# Editing a minibinder against a Natronolimnobius DUF7344 protein

The target was a DUF7344 domain-containing protein from Natronolimnobius.

Target sequence: MNNQYGSIEDLEQATLDESIDDVLRLLAQPYVRTTIRTLYSRPDTTVEQIAVVTAGSVAVTDDHITTKEEFDEIQLHLYHATLPRLERYGWIDFDYEADTVTETGIPDPIYAFLGVDMDE

Starting binder: MDYKELFKIAKKYVYELAEEFNLDEEEIFVIMGIISMTVNDKEEYDDPDEVASKAINYLVKFIGVDEELAKAIRKLLKKL

Predicted starting complex, target first:
């Protein structure tokens, strides 16, 4: 493996309290990946900012403009599934009333696994 | 009316701007997300200049873009 930062063994060490199967299942979700990547660049952000990044990622990936319905669905999914789940892992602080999201404990191997440029 | 063709042109231009202004992938995604929001707003509002201005203000608030980049994106939004 040429990736010196993103091995499954590194991920297992970083997530000792969690099943590796559950972590891999979590990271398989595109909305989770865009949320984590956004938090690397902006460790204090908002649900709206995450939703904009996610909509842009979907638009690029699916090669079409994200519709209003899709954008609304992204926001609902972030509020009710993605962000609460990440908070349960202890990785973020999600203030539902203020609509703020703060990175609080995402392990470096998670960022490396997702291909975030750790050198910058 | 062919949104697929317009999107491909817009995407290509944004990646060219990204190279010129040294934008990272998350910044590209923000811009592409704002393009999507702008297209959706145009269907609800009738003044393209006003919609483009709102989108640029939003862009500057969220990622703090160079004035020349903002001007280029504004031009793109008005064509869509």
């Amino acid at each position: 493996m040429n990736n010196q930062y993103g091995s499954i063994e590194d991920l297992e060490q970083a997530t000792l309290d969690e099943s590796i199967d559950d972590v891999l299942r979590l990271l398989a979700q595109p909305y989770v990946r865009t949320t984590i990547r956004t938090l690397y660049s902006r460790p204090d952000t908002t649900v709206e900012q995450i939703a904009v990044v996610t909509a842009g990622s979907v638009a690029v990936t699916d090669d079409h403009i994200t519709t209003k319905e899709e954008f609304d669905e992204i926001q609902l999914h972030l509020y009710h599934a993605t962000l609460p789940r990440l908070e349960r892992y202890g990785w973020i602080d999600f203030d539902y009333e203020a609509d703020t999201v703060t990175e609080t404990g995402i392990p470096d191997p998670i960022y490396a696994f997702l291909g975030v440029d750790m050198d910058e | 009316m062919d949104y697929k063709e317009l999107f491909k042109i817009a995407k290509k231009y944004v990646y060219e701007l990204a190279e010129e202004f040294n934008l990272d992938e998350e910044e590209i995604f923000v811009i592409m997300g704002i393009i999507s929001m702008t297209v959706n707003d145009k269907e609800e509002y009738d003044d393209p200049d006003e919609v483009a201005s709102k989108a640029i203000n939003y862009l500057v608030k969220f990622i703090g873009v160079d004035e020349e980049l903002a001007k280029a994106i504004r031009k793109l939004l008005k064509k869509l």

Nothing here was measured: all structures and outcomes were computed predictions.

## F29A and K79A

Binder Phe29, in helix 2, lay against target Val53, Gly56, Ser57 and Val60, while Lys79 had no lasting contact. With both cut to alanine, the binder was predicted to attach far less firmly. Ala29 reached only Val53 and Gly56, suggesting that the ring had supplied important packing.

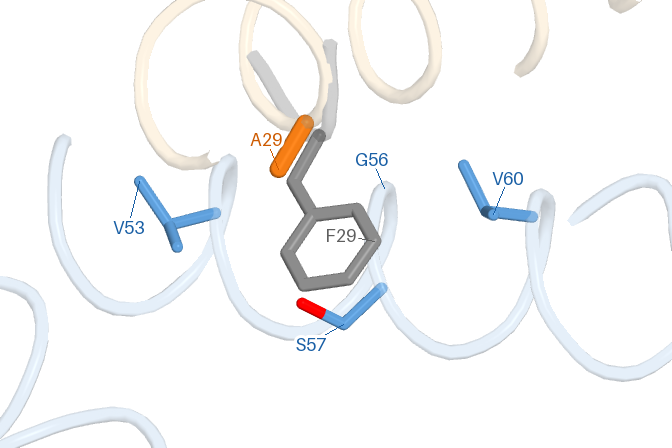
F29A beside target Val53, Gly56, Ser57 and Val60, with the old side chain gray, the new one orange and target residues blue. Only one of the repeated predictions is pictured each time, with dashes for its possible hydrogen bonds; the text follows the consensus of the predictions, so the two can differ.

## E27D, V30M and I34T

In helix 2, Glu27 had no steady partner, Val30 grazed target Val52 and Val53, and Ile34 grazed Val52. Predicted affinity improved, and this mutant became the parent sequence. Asp27 formed a salt bridge with target Arg42, and the longer Met30 settled against both valines. Either could explain the gain, while Thr34 remained marginal.

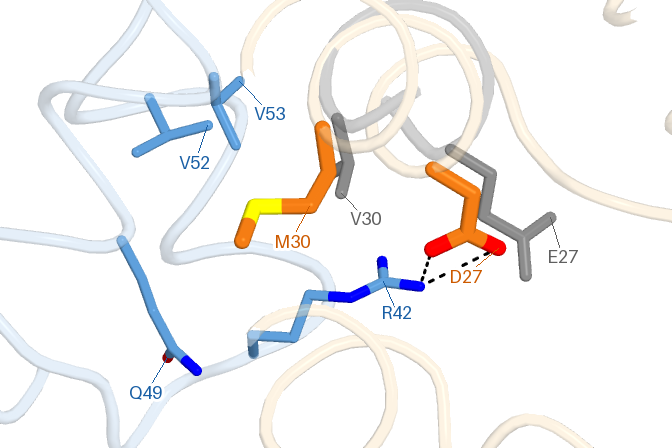
V30M and E27D with target Arg42, Gln49, Val52 and Val53.

## K11E, D24H and M32R

Binder Lys11, in helix 1, paired with target Asp63 and hydrogen-bonded to Val60's backbone. Loop residue Asp24 paired with target Arg42, and Met32 touched Val60. Modelled binding was far weaker than the parent's. No reliable complex emerged, plausibly because two salt-bridge partners were removed and a nonpolar contact became charged.

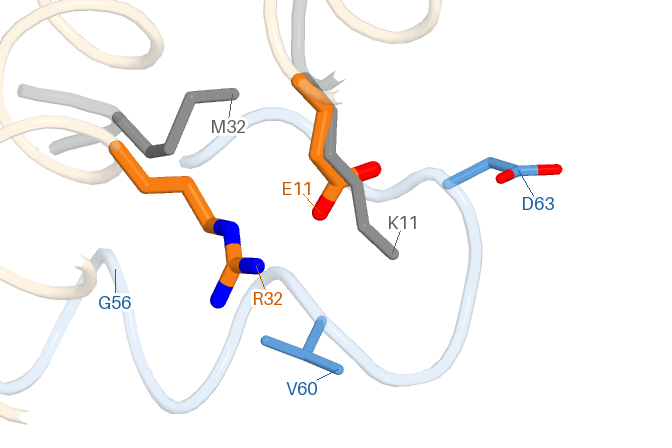
M32R and K11E with target Gly56, Val60 and Asp63.

## K61L and F62Q

In helix 3, Lys61 brushed target Gln49, while Phe62 contacted target Thr38, Arg42, Gln49 and Val53. The mutant was expected to attach less firmly. Leu61 made no steady contact, and Gln62 kept only Gln49, where a new hydrogen bond apparently could not replace the ring's broader packing.

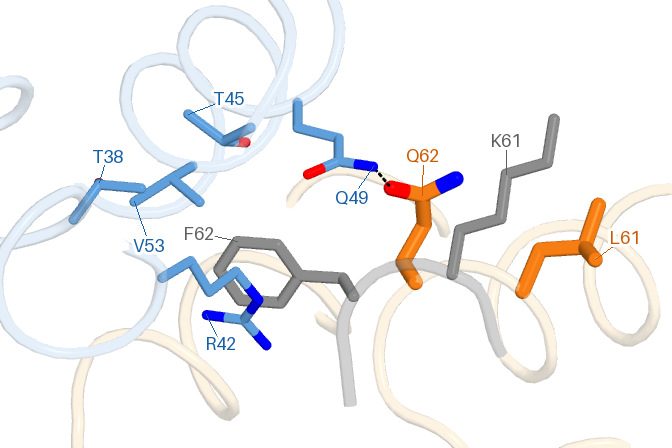
F62Q and K61L near target Thr38, Arg42, Gln49 and Val53.

## K4F and F7Y

In helix 1, Lys4 grazed target Asp63, and Phe7 rested on target Ala59, Asp63, His64 and Ile65. Predicted affinity fell sharply. Tyr7 kept those partners, Phe4 found none, and binder Tyr3 lost its packing against Ile65. These modest changes did not explain so large a drop.

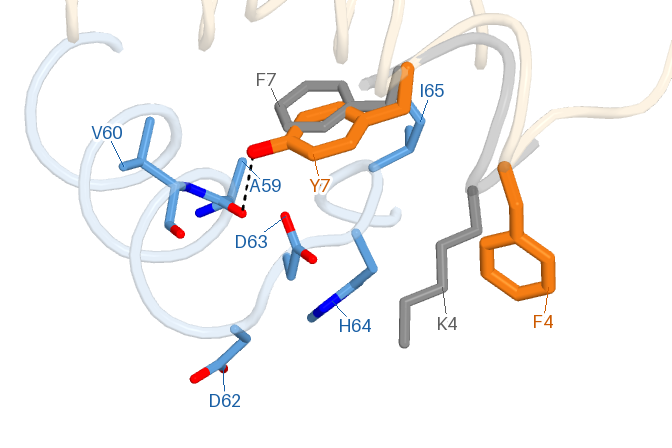
F7Y and K4F near target Ala59, Asp63, His64 and Ile65.

## E25R and D27N

Binder Glu25 and Asp27 formed salt bridges with target Arg37 and Arg42, respectively. Computed binding was on par with that of the parent sequence, which was retained. Arg25 lay against Arg37 despite their like charges, and Asn27 hydrogen-bonded to Arg42, so neither bridge seemed essential.

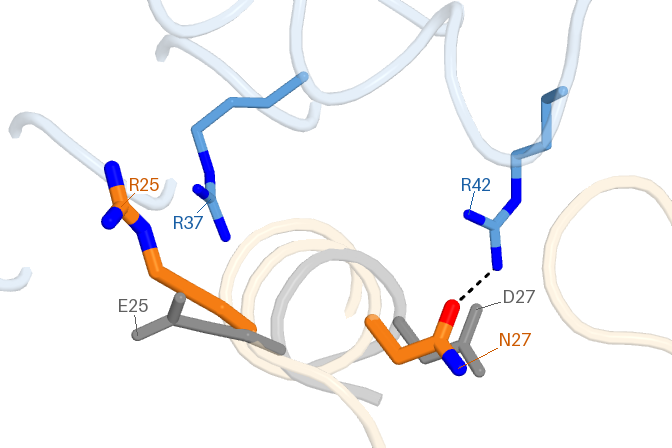
E25R and D27N with target Arg37 and Arg42.

## F7W, V39Y and F62Y

Binder Phe7 and Val39 shared target Ile65, while Phe62 covered the patch around target Gln49. With all three enlarged, the binder was predicted to hold less firmly. Trp7 and Tyr39 added no partners. Tyr62 gained a backbone hydrogen bond with target Arg42 but lost Thr38 and Val53, perhaps reflecting a poorer fit.

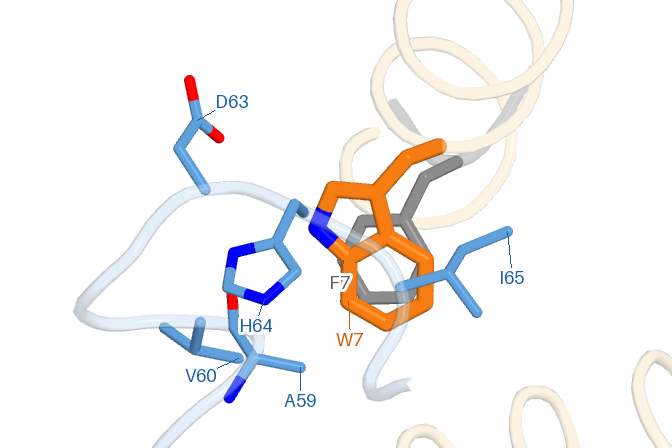
F7W near target Ala59, Asp63, His64 and Ile65.

## K4Q and F7Y

Binder Lys4 and Phe7 both bordered target Asp63. Predicted affinity declined. Gln4 and Tyr7 hydrogen-bonded to Asp63, and Tyr7 also to the backbone of target Ala59, but binder Met32, Val39 and Tyr58 lost packing. The added bonds may have come at the expense of fit elsewhere.

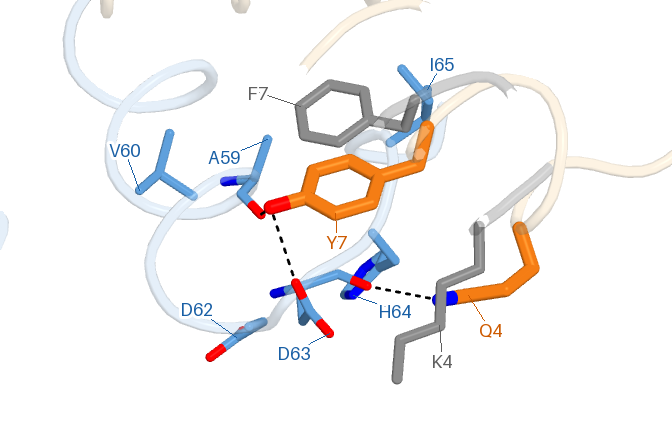
F7Y and K4Q near target Ala59, Asp63, His64 and Ile65.

## Y3K, F29A and S36T

Binder Tyr3 touched target Ile65, and Phe29 spanned target Val53 to Val60. Binder Ser36 touched target Phe71 and hydrogen-bonded to Thr66's backbone. Modelled binding was weaker than the parent's. Lys3 only skimmed Ile65, Ala29 lost Val60, and Thr36 lost both Phe71 and the hydrogen bond. Any of these could have contributed.

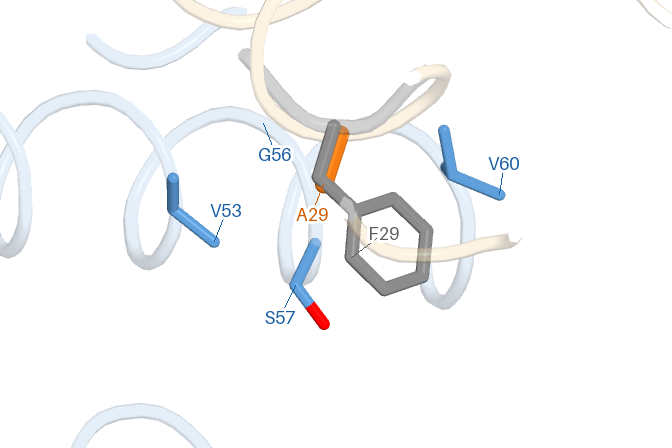
F29A with target Val53, Gly56, Ser57 and Val60.

## F29D, F62H and G64D

Binder Phe29 and Phe62 both met target Val53, while loop residue Gly64 had no steady partner. The mutant was predicted to attach far less firmly. Asp29 lost target Val60, His62 traded packing for hydrogen bonds, and Asp64 stayed unengaged. Placing a charge against a largely nonpolar surface was probably costly.

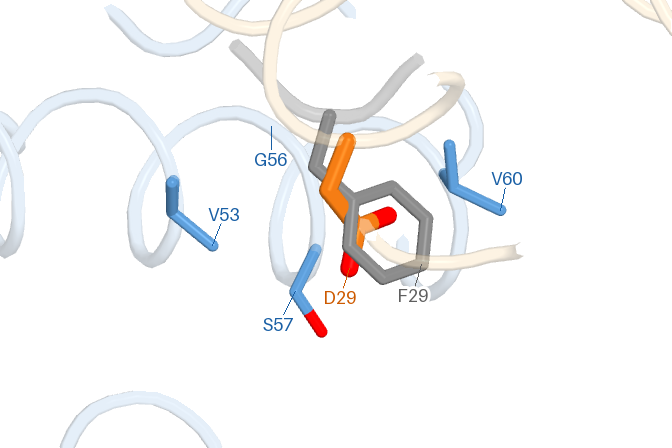
F29D with target Val53, Gly56, Ser57 and Val60.

## G33F and T34V

In helix 2, Gly33 only skimmed target Val52, Ala55, Gly56 and Phe71, and Thr34 brushed Val52. Predicted affinity improved, making this mutant the parent sequence. Phe33 nestled against Val52, Ala55 and Phe71, whereas Val34 had no steady contact. The ring likely filled a hydrophobic gap, though valine may also have suited the helix better than threonine.

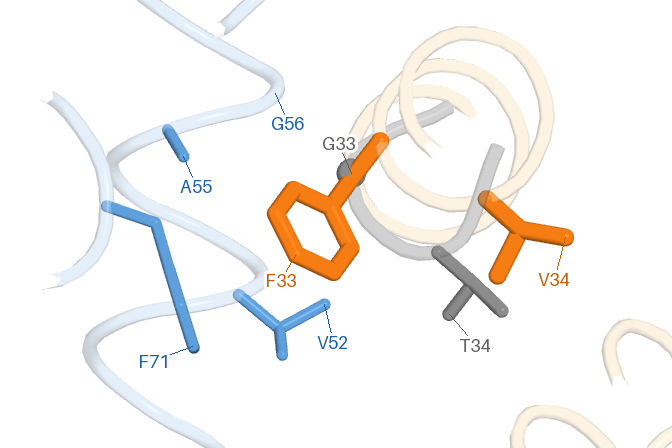
G33F and T34V with target Val52, Ala55, Gly56 and Phe71.

## K75E

Lys75, in binder helix 4, had no lasting target contact. Computed binding was stronger than the parent's, and the edit was carried forward. Glu75 had no target partner either, so contacts did not explain the gain. Longer-range electrostatics or an effect on the binder's fold remained possible.

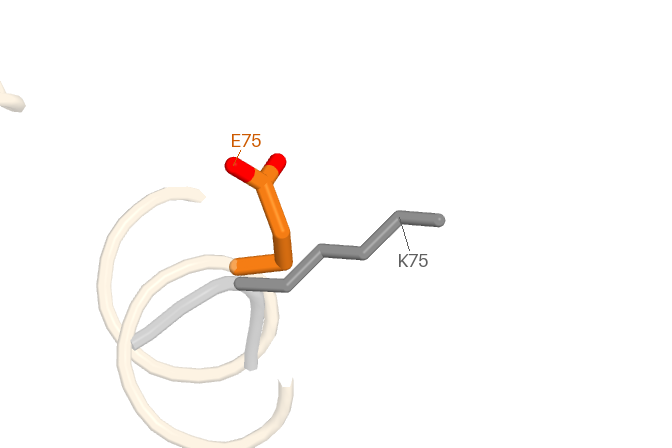
K75E, with no target residue close enough to draw.

## K4E and D24W

Binder Lys4 now leaned on target Asp63, and Asp24 paired with target Arg42. The mutant was expected to hold less firmly. Glu4 lost its contact, perhaps repelled by Asp63, and Trp24 exchanged the salt bridge for packing against target Ser41.

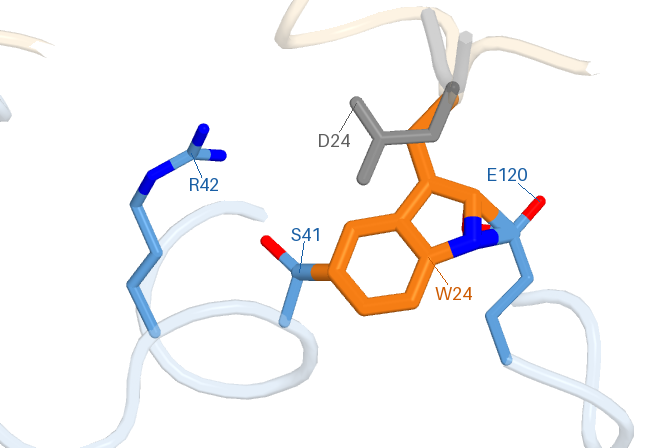
D24W with target Ser41, Arg42 and Glu120.

## K4R and M32Q

Binder Lys4 touched target Asp63, and Met32, in helix 2, touched target Val60. Predicted affinity was severely compromised, and the binder could not be placed reliably. Since arginine preserved the charge, losing the hydrophobic methionine seemed the likelier cause, though neither edit was tested alone.

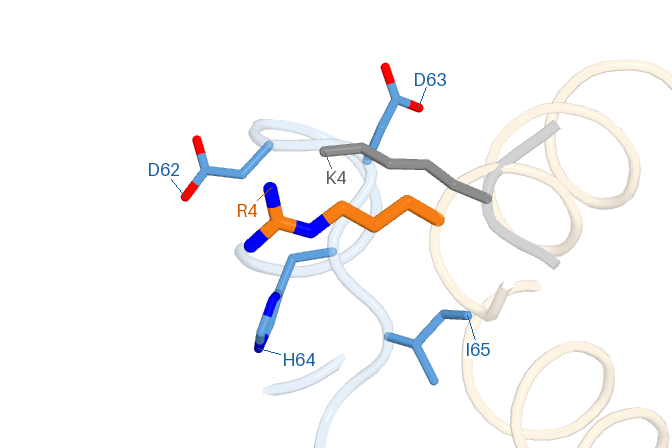
K4R, laid onto the parent's pose, near target Asp62, Asp63, His64 and Ile65.

## F7Y, K11L and Y58I

Binder Phe7 contacted target Ala59, Asp63 and Ile65; Lys11 held target Val60 and Asp63; and Tyr58 engaged target Glu48 and Val52. Modelled binding was far weaker than the parent's. No dependable arrangement emerged, possibly because leucine and isoleucine could not reproduce the polar bonds of Lys11 and Tyr58.

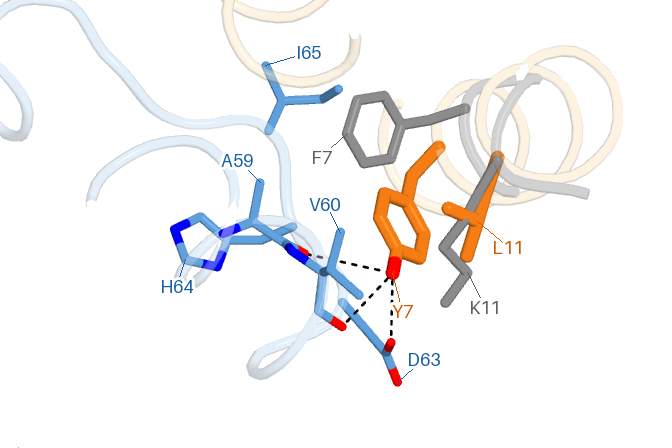
F7Y and K11L near target Ala59, Val60, Asp63 and Ile65.

## Y58L

Tyr58, in binder helix 3, hydrogen-bonded to target Glu48 and lay against both Glu48 and Val52. Carrying Y58L, the binder was predicted to attach less firmly. Leu58 kept no steady contact, suggesting that this position needed tyrosine's reach, its hydroxyl or both.

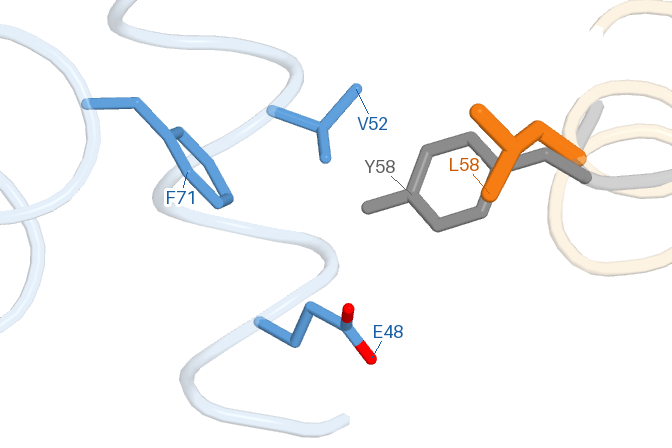
Y58L with target Glu48, Val52 and Phe71.

## Y3D

Near the binder's N-terminus, Tyr3 now only grazed target Ile65. Predicted affinity was essentially unaltered, and the parent sequence was kept. Asp3 touched Ile65 just as lightly, consistent with a tolerant position at the rim.

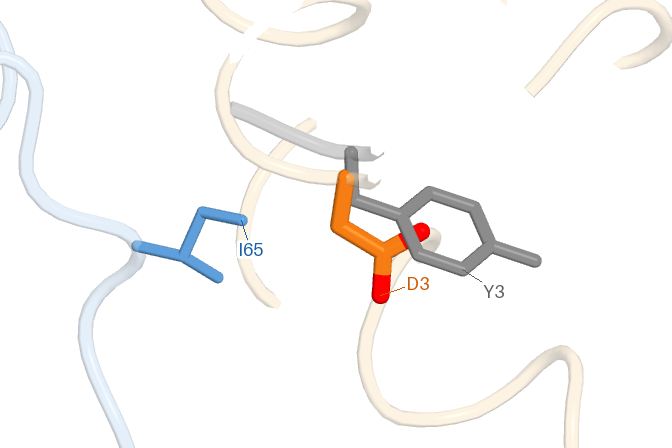
Y3D with target Ile65.

## K11M, D24Q and F62H

Binder Lys11 and Asp24 paired with target Asp63 and Arg42, respectively, while Phe62 covered target Glu48, Gln49 and Val52. Computed binding was far weaker than the parent's, with no trustworthy complex. Removing two salt bridges while making the ring more polar probably cost too much at once.

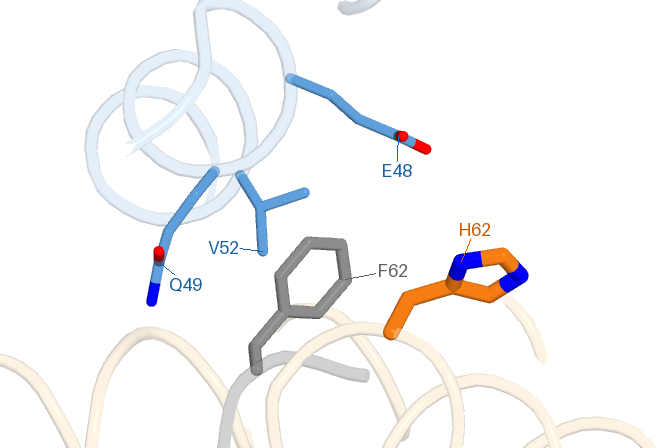
F62H, laid onto the parent's pose, with target Glu48, Gln49 and Val52.

## The resulting design

The best design carried E27D, V30M, G33F, I34V (by way of threonine) and K75E. It was predicted to bind far better than the starting binder, through a confidently modelled interface.

Final binder: MDYKELFKIAKKYVYELAEEFNLDEEDIFMIMFVISMTVNDKEEYDDPDEVASKAINYLVKFIGVDEELAKAIRELLKKL

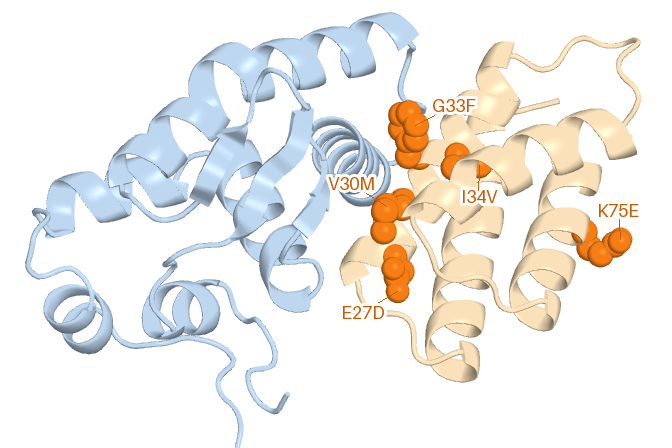
The final complex, with the target pale blue, the binder pale orange and side chains that differ from the start as orange spheres.

The predictions favored large hydrophobic side chains on binder helix 2, where Phe29, Met30, Met32 and Phe33 covered the target helix from Val52 to Val60. On either side, binder Phe7 and Val39 met target Ile65, and binder Tyr58 and Phe62 engaged the patch of target Glu48, Gln49 and Val52.

Around this core, they favored complementary polar groups: binder Lys11 for target Asp63, binder Asp24 for target Arg42, and binder Ser36 for the backbone of target Thr66. Binder Glu75 helped without a direct contact, while positions 3, 25 and 27 tolerated the changes tried.

They disfavored shrinking or charging Phe29, making position 32 or 62 more polar, replacing Phe7 with larger aromatics, swapping Tyr58 for an aliphatic residue, and replacing Lys4, Lys11 or Asp24. Apart from Y58L, these warnings came from combined edits, so each position's share remained uncertain.